A nanobody against a DUF3253 domain-containing protein

A leucine on one of the target's helices sits where the CDR loops of the starting nanobody converge. The target is a DUF3253 domain-containing protein, and the binder is a 114-residue nanobody (VHH). Nothing here has been tested at the bench: the structures and all effects on binding are a model's predictions.

Target sequence: MIRHLLAQRRPEQSICPSEVARALSDDAAVWRSLMPQVRTVAAAAAGRGLVRITQQGRTVDPATARGPIRLMRGPHFD

Starting nanobody: QVQLQESGGGLVQAGGSLRLSCAASGSIDDDTVTGWYRQAPGKQREFVAISWATLTGYAGSVKGRFTISRDNAKNTVYLQMNSLEPEDTAVYYCNVRRDGRSYWGQGTQVTVSA

The predicted pose of the binder on its target:
């Protein structure tokens, strides 16, 4: 899912976690409820280098980051 | 090009349990989204459960009673259905989404008698 969404973007572009959740379900009650788990899956993917988690264009540690995050291609994306 | 085959449906009394299986012809990995949907006669197909990596989600009507799981080594998705009610009667469909494509099985009938 995340890999597919990022592959549709240029390498320097990012997506937000809500884009991932909406791709999972078009029911707003459902996809909003999935948001905490989407962040957990994204953090695990960052640990494997598939994605980078960023704030204001800078890579952050998902364990300590506060506030809105973005997802970008990571060093092992390909 | 992913083919899906559901199994495990049947007739069960209210309060009973069934386990549905969905065998996929292709690899299932952590980036693959899997799910179960159902359609009762005269109704629209409705969401039941979804799985993606460690993420699981359920429709409110089945939460706490149904459990989606997957075995990536066997390319198989499961739906454990407990405390079944007559309102759960439907054709259940497996869904797999990968590489921007969505695949559906032919469905398996689940009938819950009072």
């Amino acid at each position: 899912m995340i890999r597919h969404l990022l592959a549709q973007r240029r390498p320097e572009q990012s997506i937000c976690p809500s884009e991932v959740a909406r791709a999972l379900s078009d029911d707003a009650a459902v996809w909003r409820s999935l948001m905490p788990q989407v962040r957990t899956v994204a953090a695990a993917a960052a640990g494997r280098g598939l994605v980078r988690i960023t704030q204001q264009g800078r890579t952050v540690d998902p364990a300590t980051a506060r506030g809105p995050i973005r997802l970008m291609r990571g060093p092992h994306f390909d | 090009q992913v083919q899906l085959q559901e199994s495990g449906g049947g007739l069960v009394q209210a309060g009973g349990s069934l386990r549905l299986s969905c065998a996929a012809s292709g690899s299932i990995d952590d980036d693959t989204v899997t799910g179960w949907y159902r359609q009762a006669p005269g109704k629209q197909r409705e969401f039941v459960a979804i799985s993606w990596a460690t993420l699981t989600g359920y429709a409110g009507s089945v939460k706490g009673r149904f459990t989606i799981s997957r075995d990536n080594a066997k390319n198989t998705v499961y739906l454990q259905m407990n405390s079944l009610e007559p309102e759960d009667t439907a054709v259940y469909y497996c869904n797999v989404r990968r590489d921007g494509r969505s695949y559906w099985g032919q469905g398996t009938q689940v009938t819950v008698s009072a």

Numbering runs sequentially along each chain, with no antibody scheme, and mutations always refer to the binder. That leucine is the target's L24. The binder meets it with V33 in CDR1, with I50, W52 and L55 in CDR2, and with R97 in CDR3. Binder D31 hydrogen bonds to target M1, binder A53 rests on target V41, and framework F47 lies against target V30. Each design is made from the running best, initially this starting nanobody, and compared with it.

The first design, G100Y in CDR3, ranks lower. The glycine only grazes target H4, whereas the tyrosine lies against both H4 and Q8. Added contact need not help: glycine allows backbone shapes that other residues resist, and the loop may depend on that freedom.

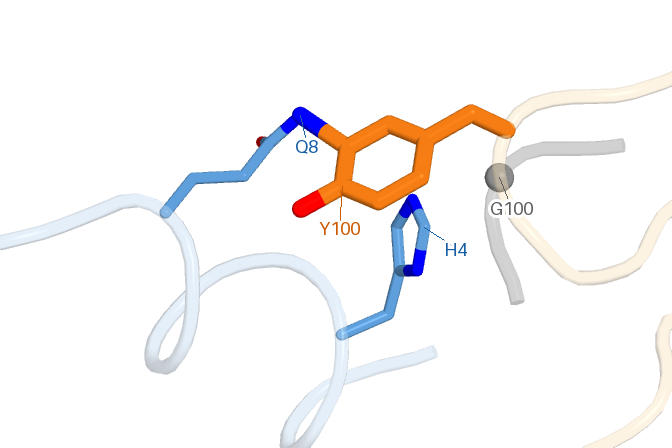
G100Y beside target H4 and Q8, with the old side chain in gray, the new one in orange and target residues in blue. Throughout, dashed lines are the polar contacts of just the one model drawn; a bond that most other predictions lack is treated as absent in the text.

T56R in CDR2 comes out ahead in the prediction and becomes the running best. Threonine and arginine make the same backbone hydrogen bond to target Q37. Arginine brings length and a positive charge but finds no new partner, so the contacts leave the gain unexplained.

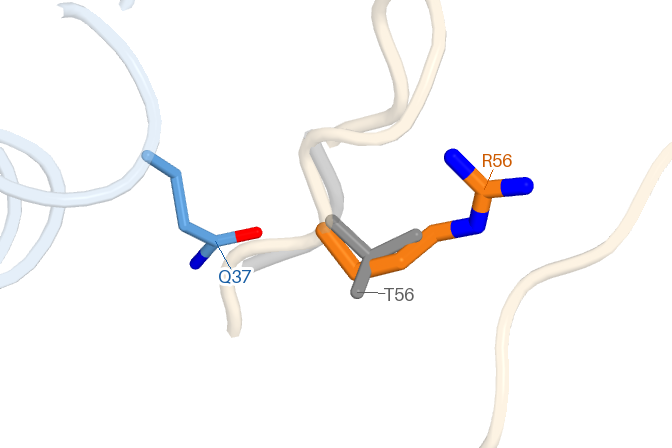
T56R with target Q37.

With L55F, also in CDR2, the design is much less likely to bind, by the model. The leucine nestles among target L24, L34, Q37 and V38, a largely hydrophobic pocket formed by helical residues. With phenylalanine, the model cannot place the nanobody reliably, perhaps because a broad, rigid ring does not fit there.

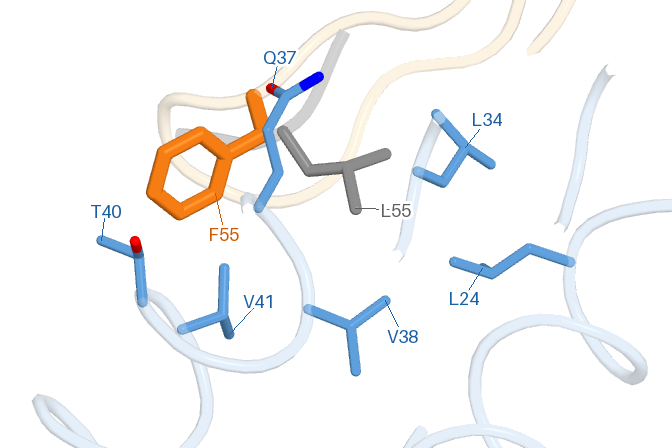
L55F laid onto the earlier design's pose, among target L24, L34, Q37, V38, T40 and V41.

L55P ranks far lower. The leucine's packing in that pocket gives way to an uncertain binding pose. Proline has less reach, restricts the backbone and lacks an amide hydrogen, so it could both empty the pocket and distort the loop.

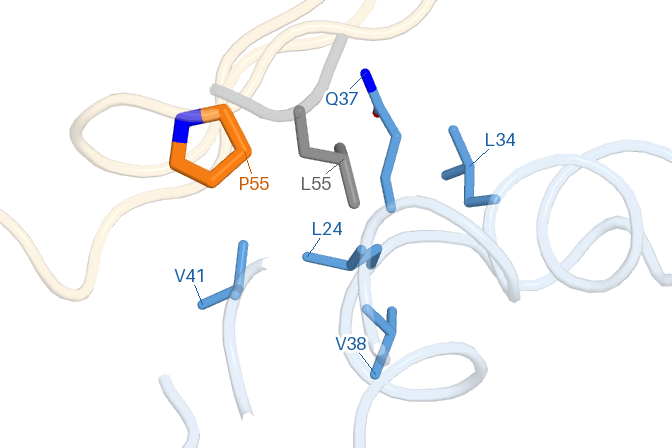
L55P with target L24, L34, Q37, V38 and V41.

I50V in CDR2 is about level by the score, and the running best keeps its isoleucine. That residue presses on target L24, while valine, one carbon smaller, only brushes L24 and L34. Binder F47 gains contact with target S25. The position appears to tolerate a small trim that preserves its hydrophobic character.

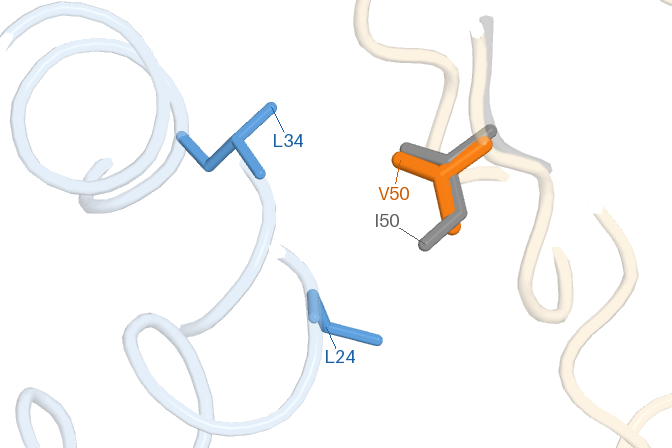
I50V near target L24 and L34.

I50S falls far behind in the prediction. Where isoleucine lies against target L24, the serine design has no dependable pose. Serine is smaller than valine and polar, which suggests that this spot needs some nonpolar bulk next to the target's leucine.

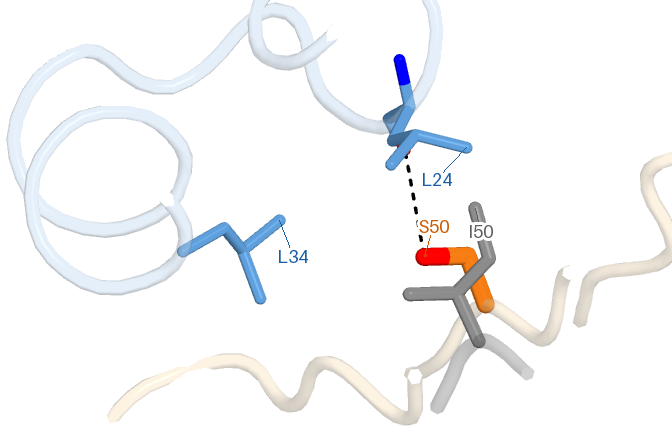
I50S near target L24 and L34.

The design carrying L55W is greatly inferior by the score. The largest aromatic side chain replaces the leucine that fits between target L24, L34, Q37 and V38, and the model settles on no convincing complex. As with phenylalanine, being hydrophobic seems insufficient when the shape differs.

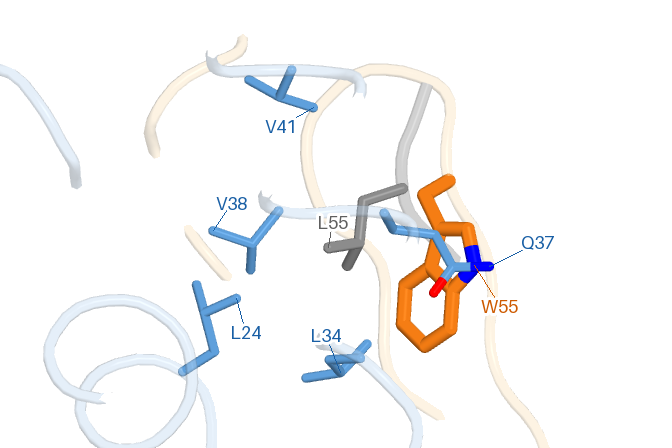
L55W with target L24, L34, Q37, V38 and V41.

W52L/G57L, a pair in CDR2, ranks much lower. The tryptophan spans target M1, I2, V20, L24 and V41, and the glycine sits just within reach of target L34. With leucine at both, the pose becomes unreliable. Losing the broad ring or crowding the glycine's position could each be responsible, and this design cannot separate them.

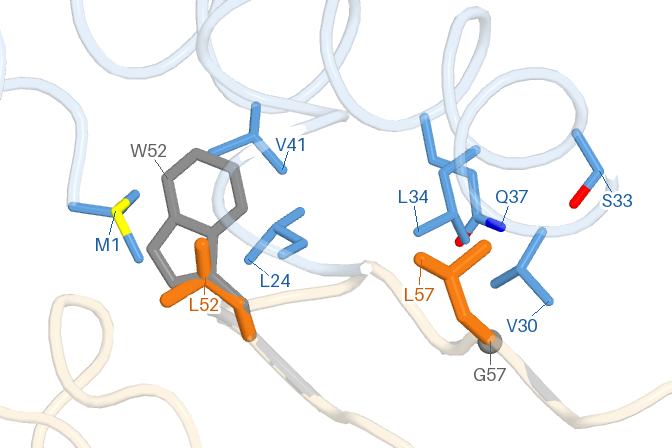
W52L/G57L laid onto the earlier design's pose, with target M1, L24, V30, S33, L34, Q37 and V41.

By the model, V33I/G57A is far less likely to bind. Isoleucine in CDR1 keeps the valine's contacts with target M1 and L24, and alanine skims target L34 just as glycine does. Binder F47, however, loses its contact with target V30. Each mutation adds just one carbon, so the fit may be tight enough for small additions to shift the nanobody, though neither can be blamed individually.

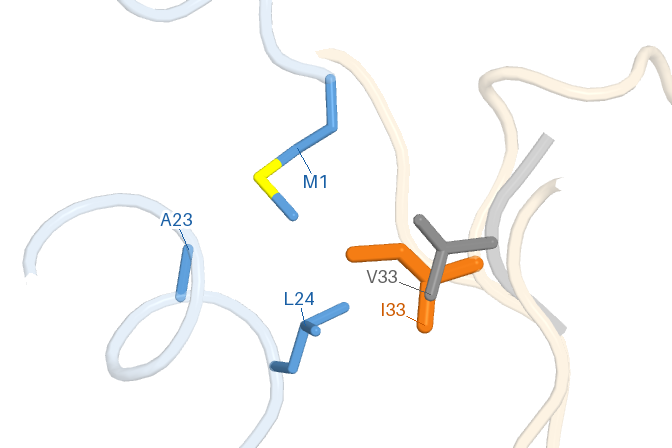
V33I with target M1, A23 and L24.

L55I/G57S comes out far behind in the prediction. Isoleucine retains target Q37 and reaches V41 but gives up L24, L34 and V38, while serine lightly touches L34 and Q37. Elsewhere, binder I50 gains target L34, and binder R97 gains packing on target S25 and a salt bridge with D26. Binder V33 loses target M1, and binder R56 loses its hydrogen bond to target Q37. The interface seems to have shifted, and even a new salt bridge does not compensate.

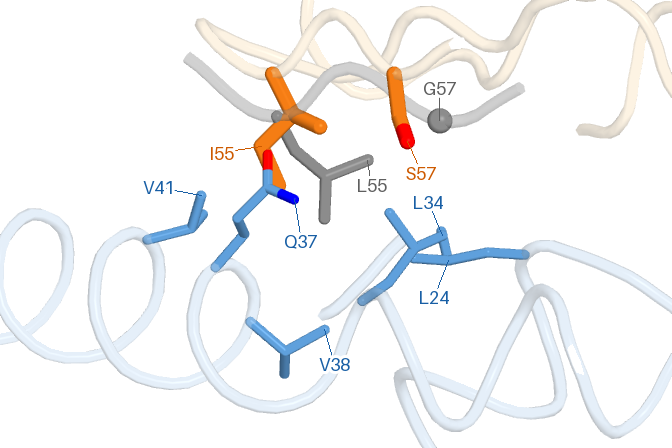
L55I/G57S with target L24, L34, Q37, V38 and V41.

G100R is inferior by the score. The glycine's faint contact with target H4 is exchanged for arginine lying against target Q8. Two chemically different large residues have now fared poorly here, consistent with a CDR3 position that prefers glycine's small size or flexibility.

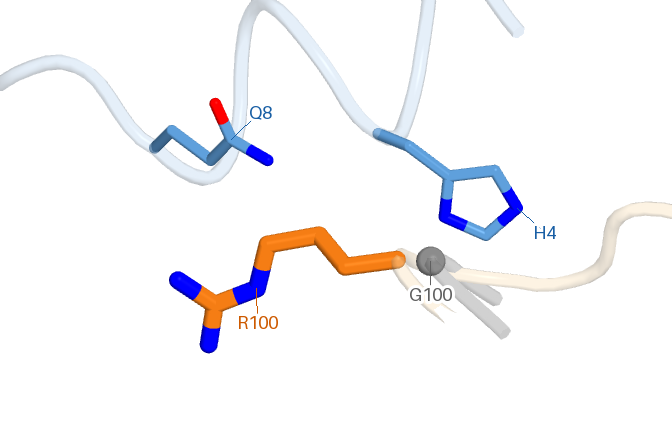
G100R beside target H4 and Q8.

For R56T/G100K, the ranking is much lower. Threonine keeps the backbone hydrogen bond to target Q37, and lysine packs against target H4, which glycine scarcely meets. This design undoes a favorable mutation and replaces the CDR3 glycine again, so both changes plausibly contribute, in unknown proportions.

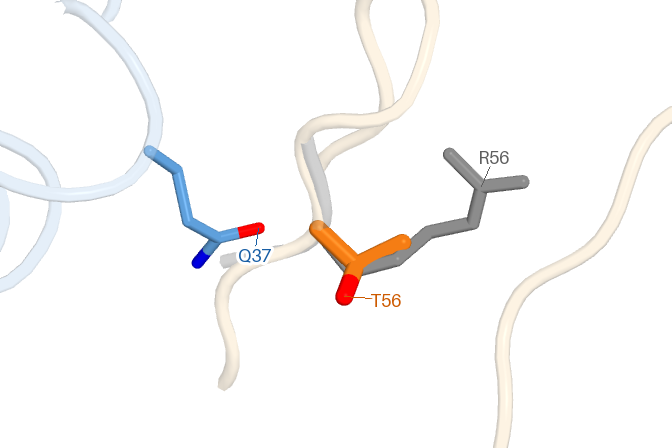
R56T with target Q37.

T54I/D99R leaves the design less likely to bind, by the model. In CDR2, threonine lightly touches target Q37, T40 and V41, whereas isoleucine rests firmly on T40. In CDR3, aspartate and arginine both make only marginal contact with target H4. Reversing the charge near the target's R3 and H4 might be unfavorable, but the contacts do not show which mutation costs more.

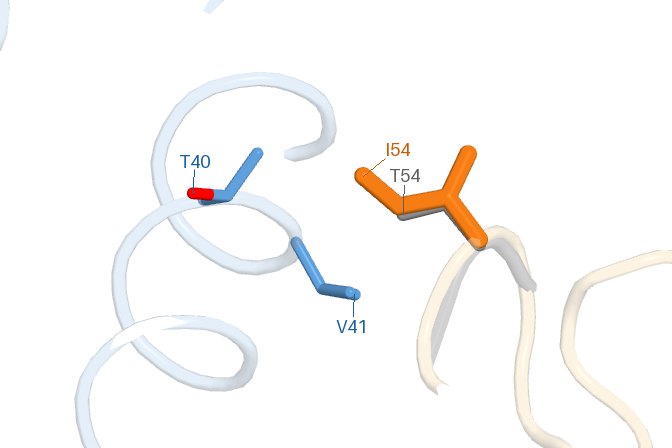
T54I with target T40 and V41.

R97G in CDR3 ranks far below the running best. The arginine hydrogen bonds to the backbone of target A23, and with glycine the model finds no trustworthy pose. Arginine is a good donor for backbone carbonyls exposed near a helix end, so this may be an anchor, although glycine could also loosen CDR3 itself.

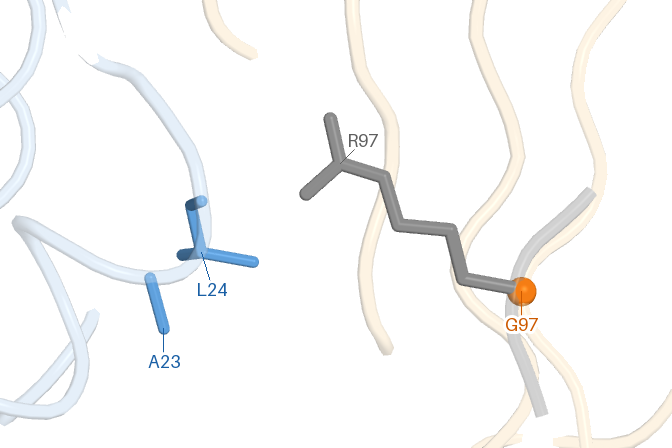
R97G laid onto the earlier design's pose, with target A23 and L24.

L55I on its own is far inferior by the score. Isoleucine keeps target L24, Q37 and V38, but trades L34 for V41. It has the same atoms as leucine and branches closer to the backbone, so the pocket appears to select for shape. This mutation alone could account for the earlier L55I/G57S result.

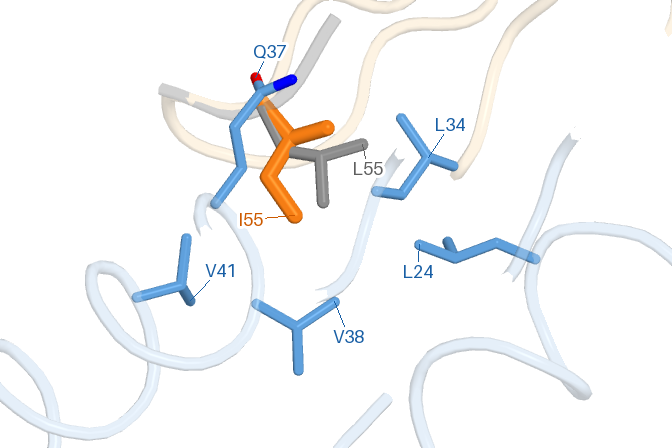
L55I with target L24, L34, Q37, V38 and V41.

D31E in CDR1 is more likely to bind, by the model, and joins T56R in the running best. The aspartate, though hydrogen bonded to target M1 in the starting design, hardly reaches it once T56R is present. Glutamate makes a backbone-to-backbone hydrogen bond with M1 and also bonds to the backbone of target M1, I2 and R3. The first turn of a helix has unpaired amide groups and a partial positive charge, and the extra methylene probably lets the carboxylate cap it.

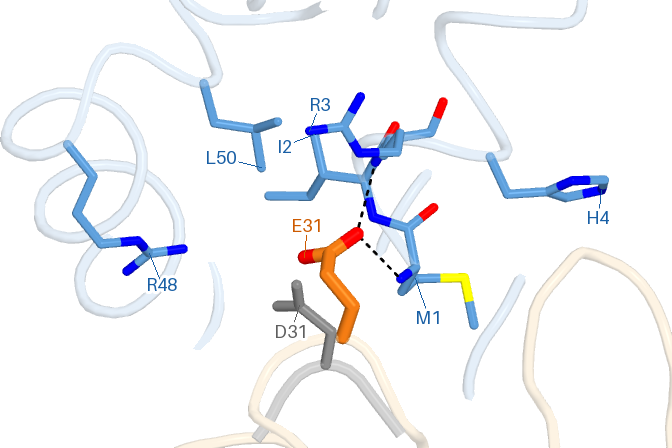
D31E with target M1, I2, R3, H4, R48 and L50.

Y58Q in CDR2 ranks about the same and is not carried forward. Neither tyrosine nor glutamine holds a lasting contact with the target, which fits a position outside the interface. Binder E31 gains packing against target R3, with no clear benefit.

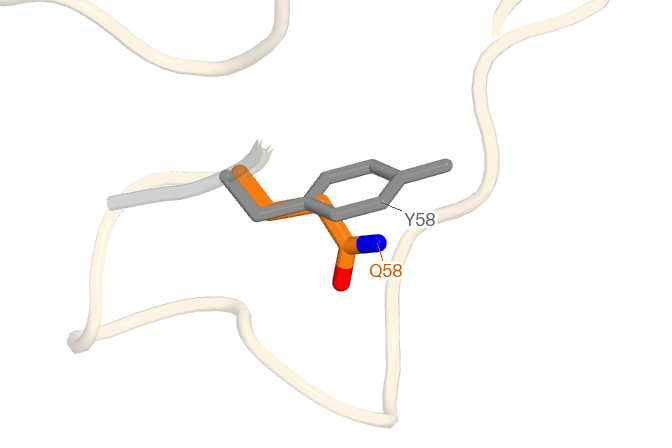
Y58Q, with no target residue close enough to be drawn.

I50V/W52Y comes out ahead in the prediction, and both mutations enter the running best. Valine packs against target L24 as isoleucine does. Tyrosine keeps the tryptophan's contacts with target M1, I2, L24 and V41, loses V20, and adds a hydrogen bond to the backbone of I2. Binder G100 also gains a backbone hydrogen bond to target H4. Since I50V alone made little difference earlier, tyrosine is the likelier source of the gain, offering a ring and a hydroxyl together, though it is never tried alone.

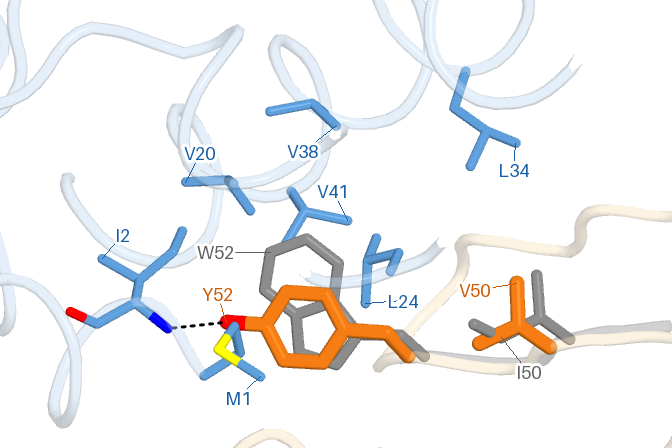
I50V/W52Y with target M1, I2, V20, L24, L34, V38 and V41.

With Y52L/L55W, the design ranks far lower. It gives up the tyrosine that covers and hydrogen bonds to the target's first residues, along with the leucine in the pocket beside target L34 and V38, and no reliable pose remains. L55W was already very damaging alone, so the cost of Y52L cannot be read from this pair.

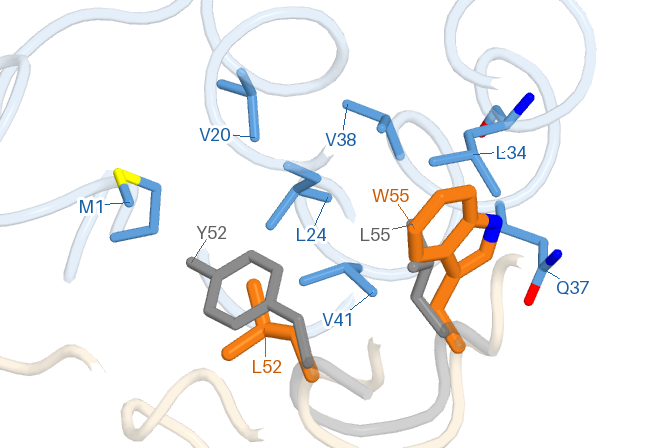
Y52L/L55W laid onto the earlier design's pose, with target M1, V20, L24, L34, Q37, V38 and V41.

The best design overall is D31E/I50V/W52Y/T56R. It ranks far higher than the starting nanobody, and its interface is predicted with confidence.

Final nanobody: QVQLQESGGGLVQAGGSLRLSCAASGSIDDETVTGWYRQAPGKQREFVAVSYATLRGYAGSVKGRFTISRDNAKNTVYLQMNSLEPEDTAVYYCNVRRDGRSYWGQGTQVTVSA

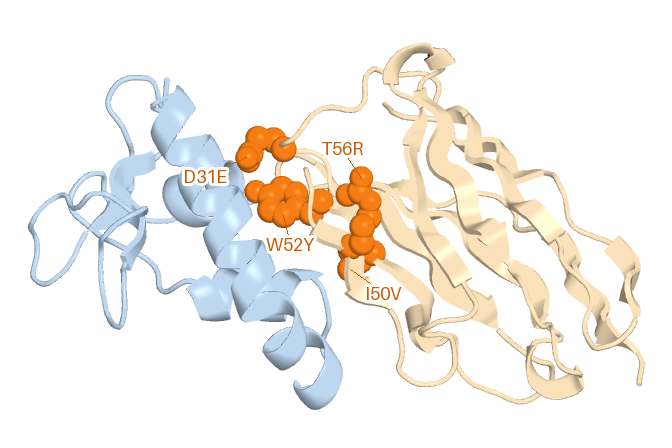
The whole final complex, with the target in pale blue, the binder in pale orange and the side chains that differ from the start as orange spheres.

The predictions favor a closely fitted hydrophobic center around target L24. Binder position 55 wants leucine in the pocket of target L24, L34, Q37 and V38, and position 50 takes valine or isoleucine. At binder position 52 they favor an aromatic ring across target M1, I2, L24 and V41, with tyrosine in the best design. Binder V33, F47 and A53 complete the nonpolar surface.

Around that center, they favor hydrogen bonds to the target's backbone: glutamate at binder position 31 for target M1 to R3, and arginine at binder position 97 for target A23. Binder position 56, whose backbone bonds to target Q37, does better with arginine than threonine, and position 100 does best as glycine beside target H4.

On the binder, the predictions argue against aromatics, proline or isoleucine at 55, serine at 50, glycine at 97 and large side chains at 100. Replacing G57 also calls for caution, although it is only ever changed alongside another mutation. On this target, matching shape and satisfying exposed backbone groups are expected to help more than adding bulk.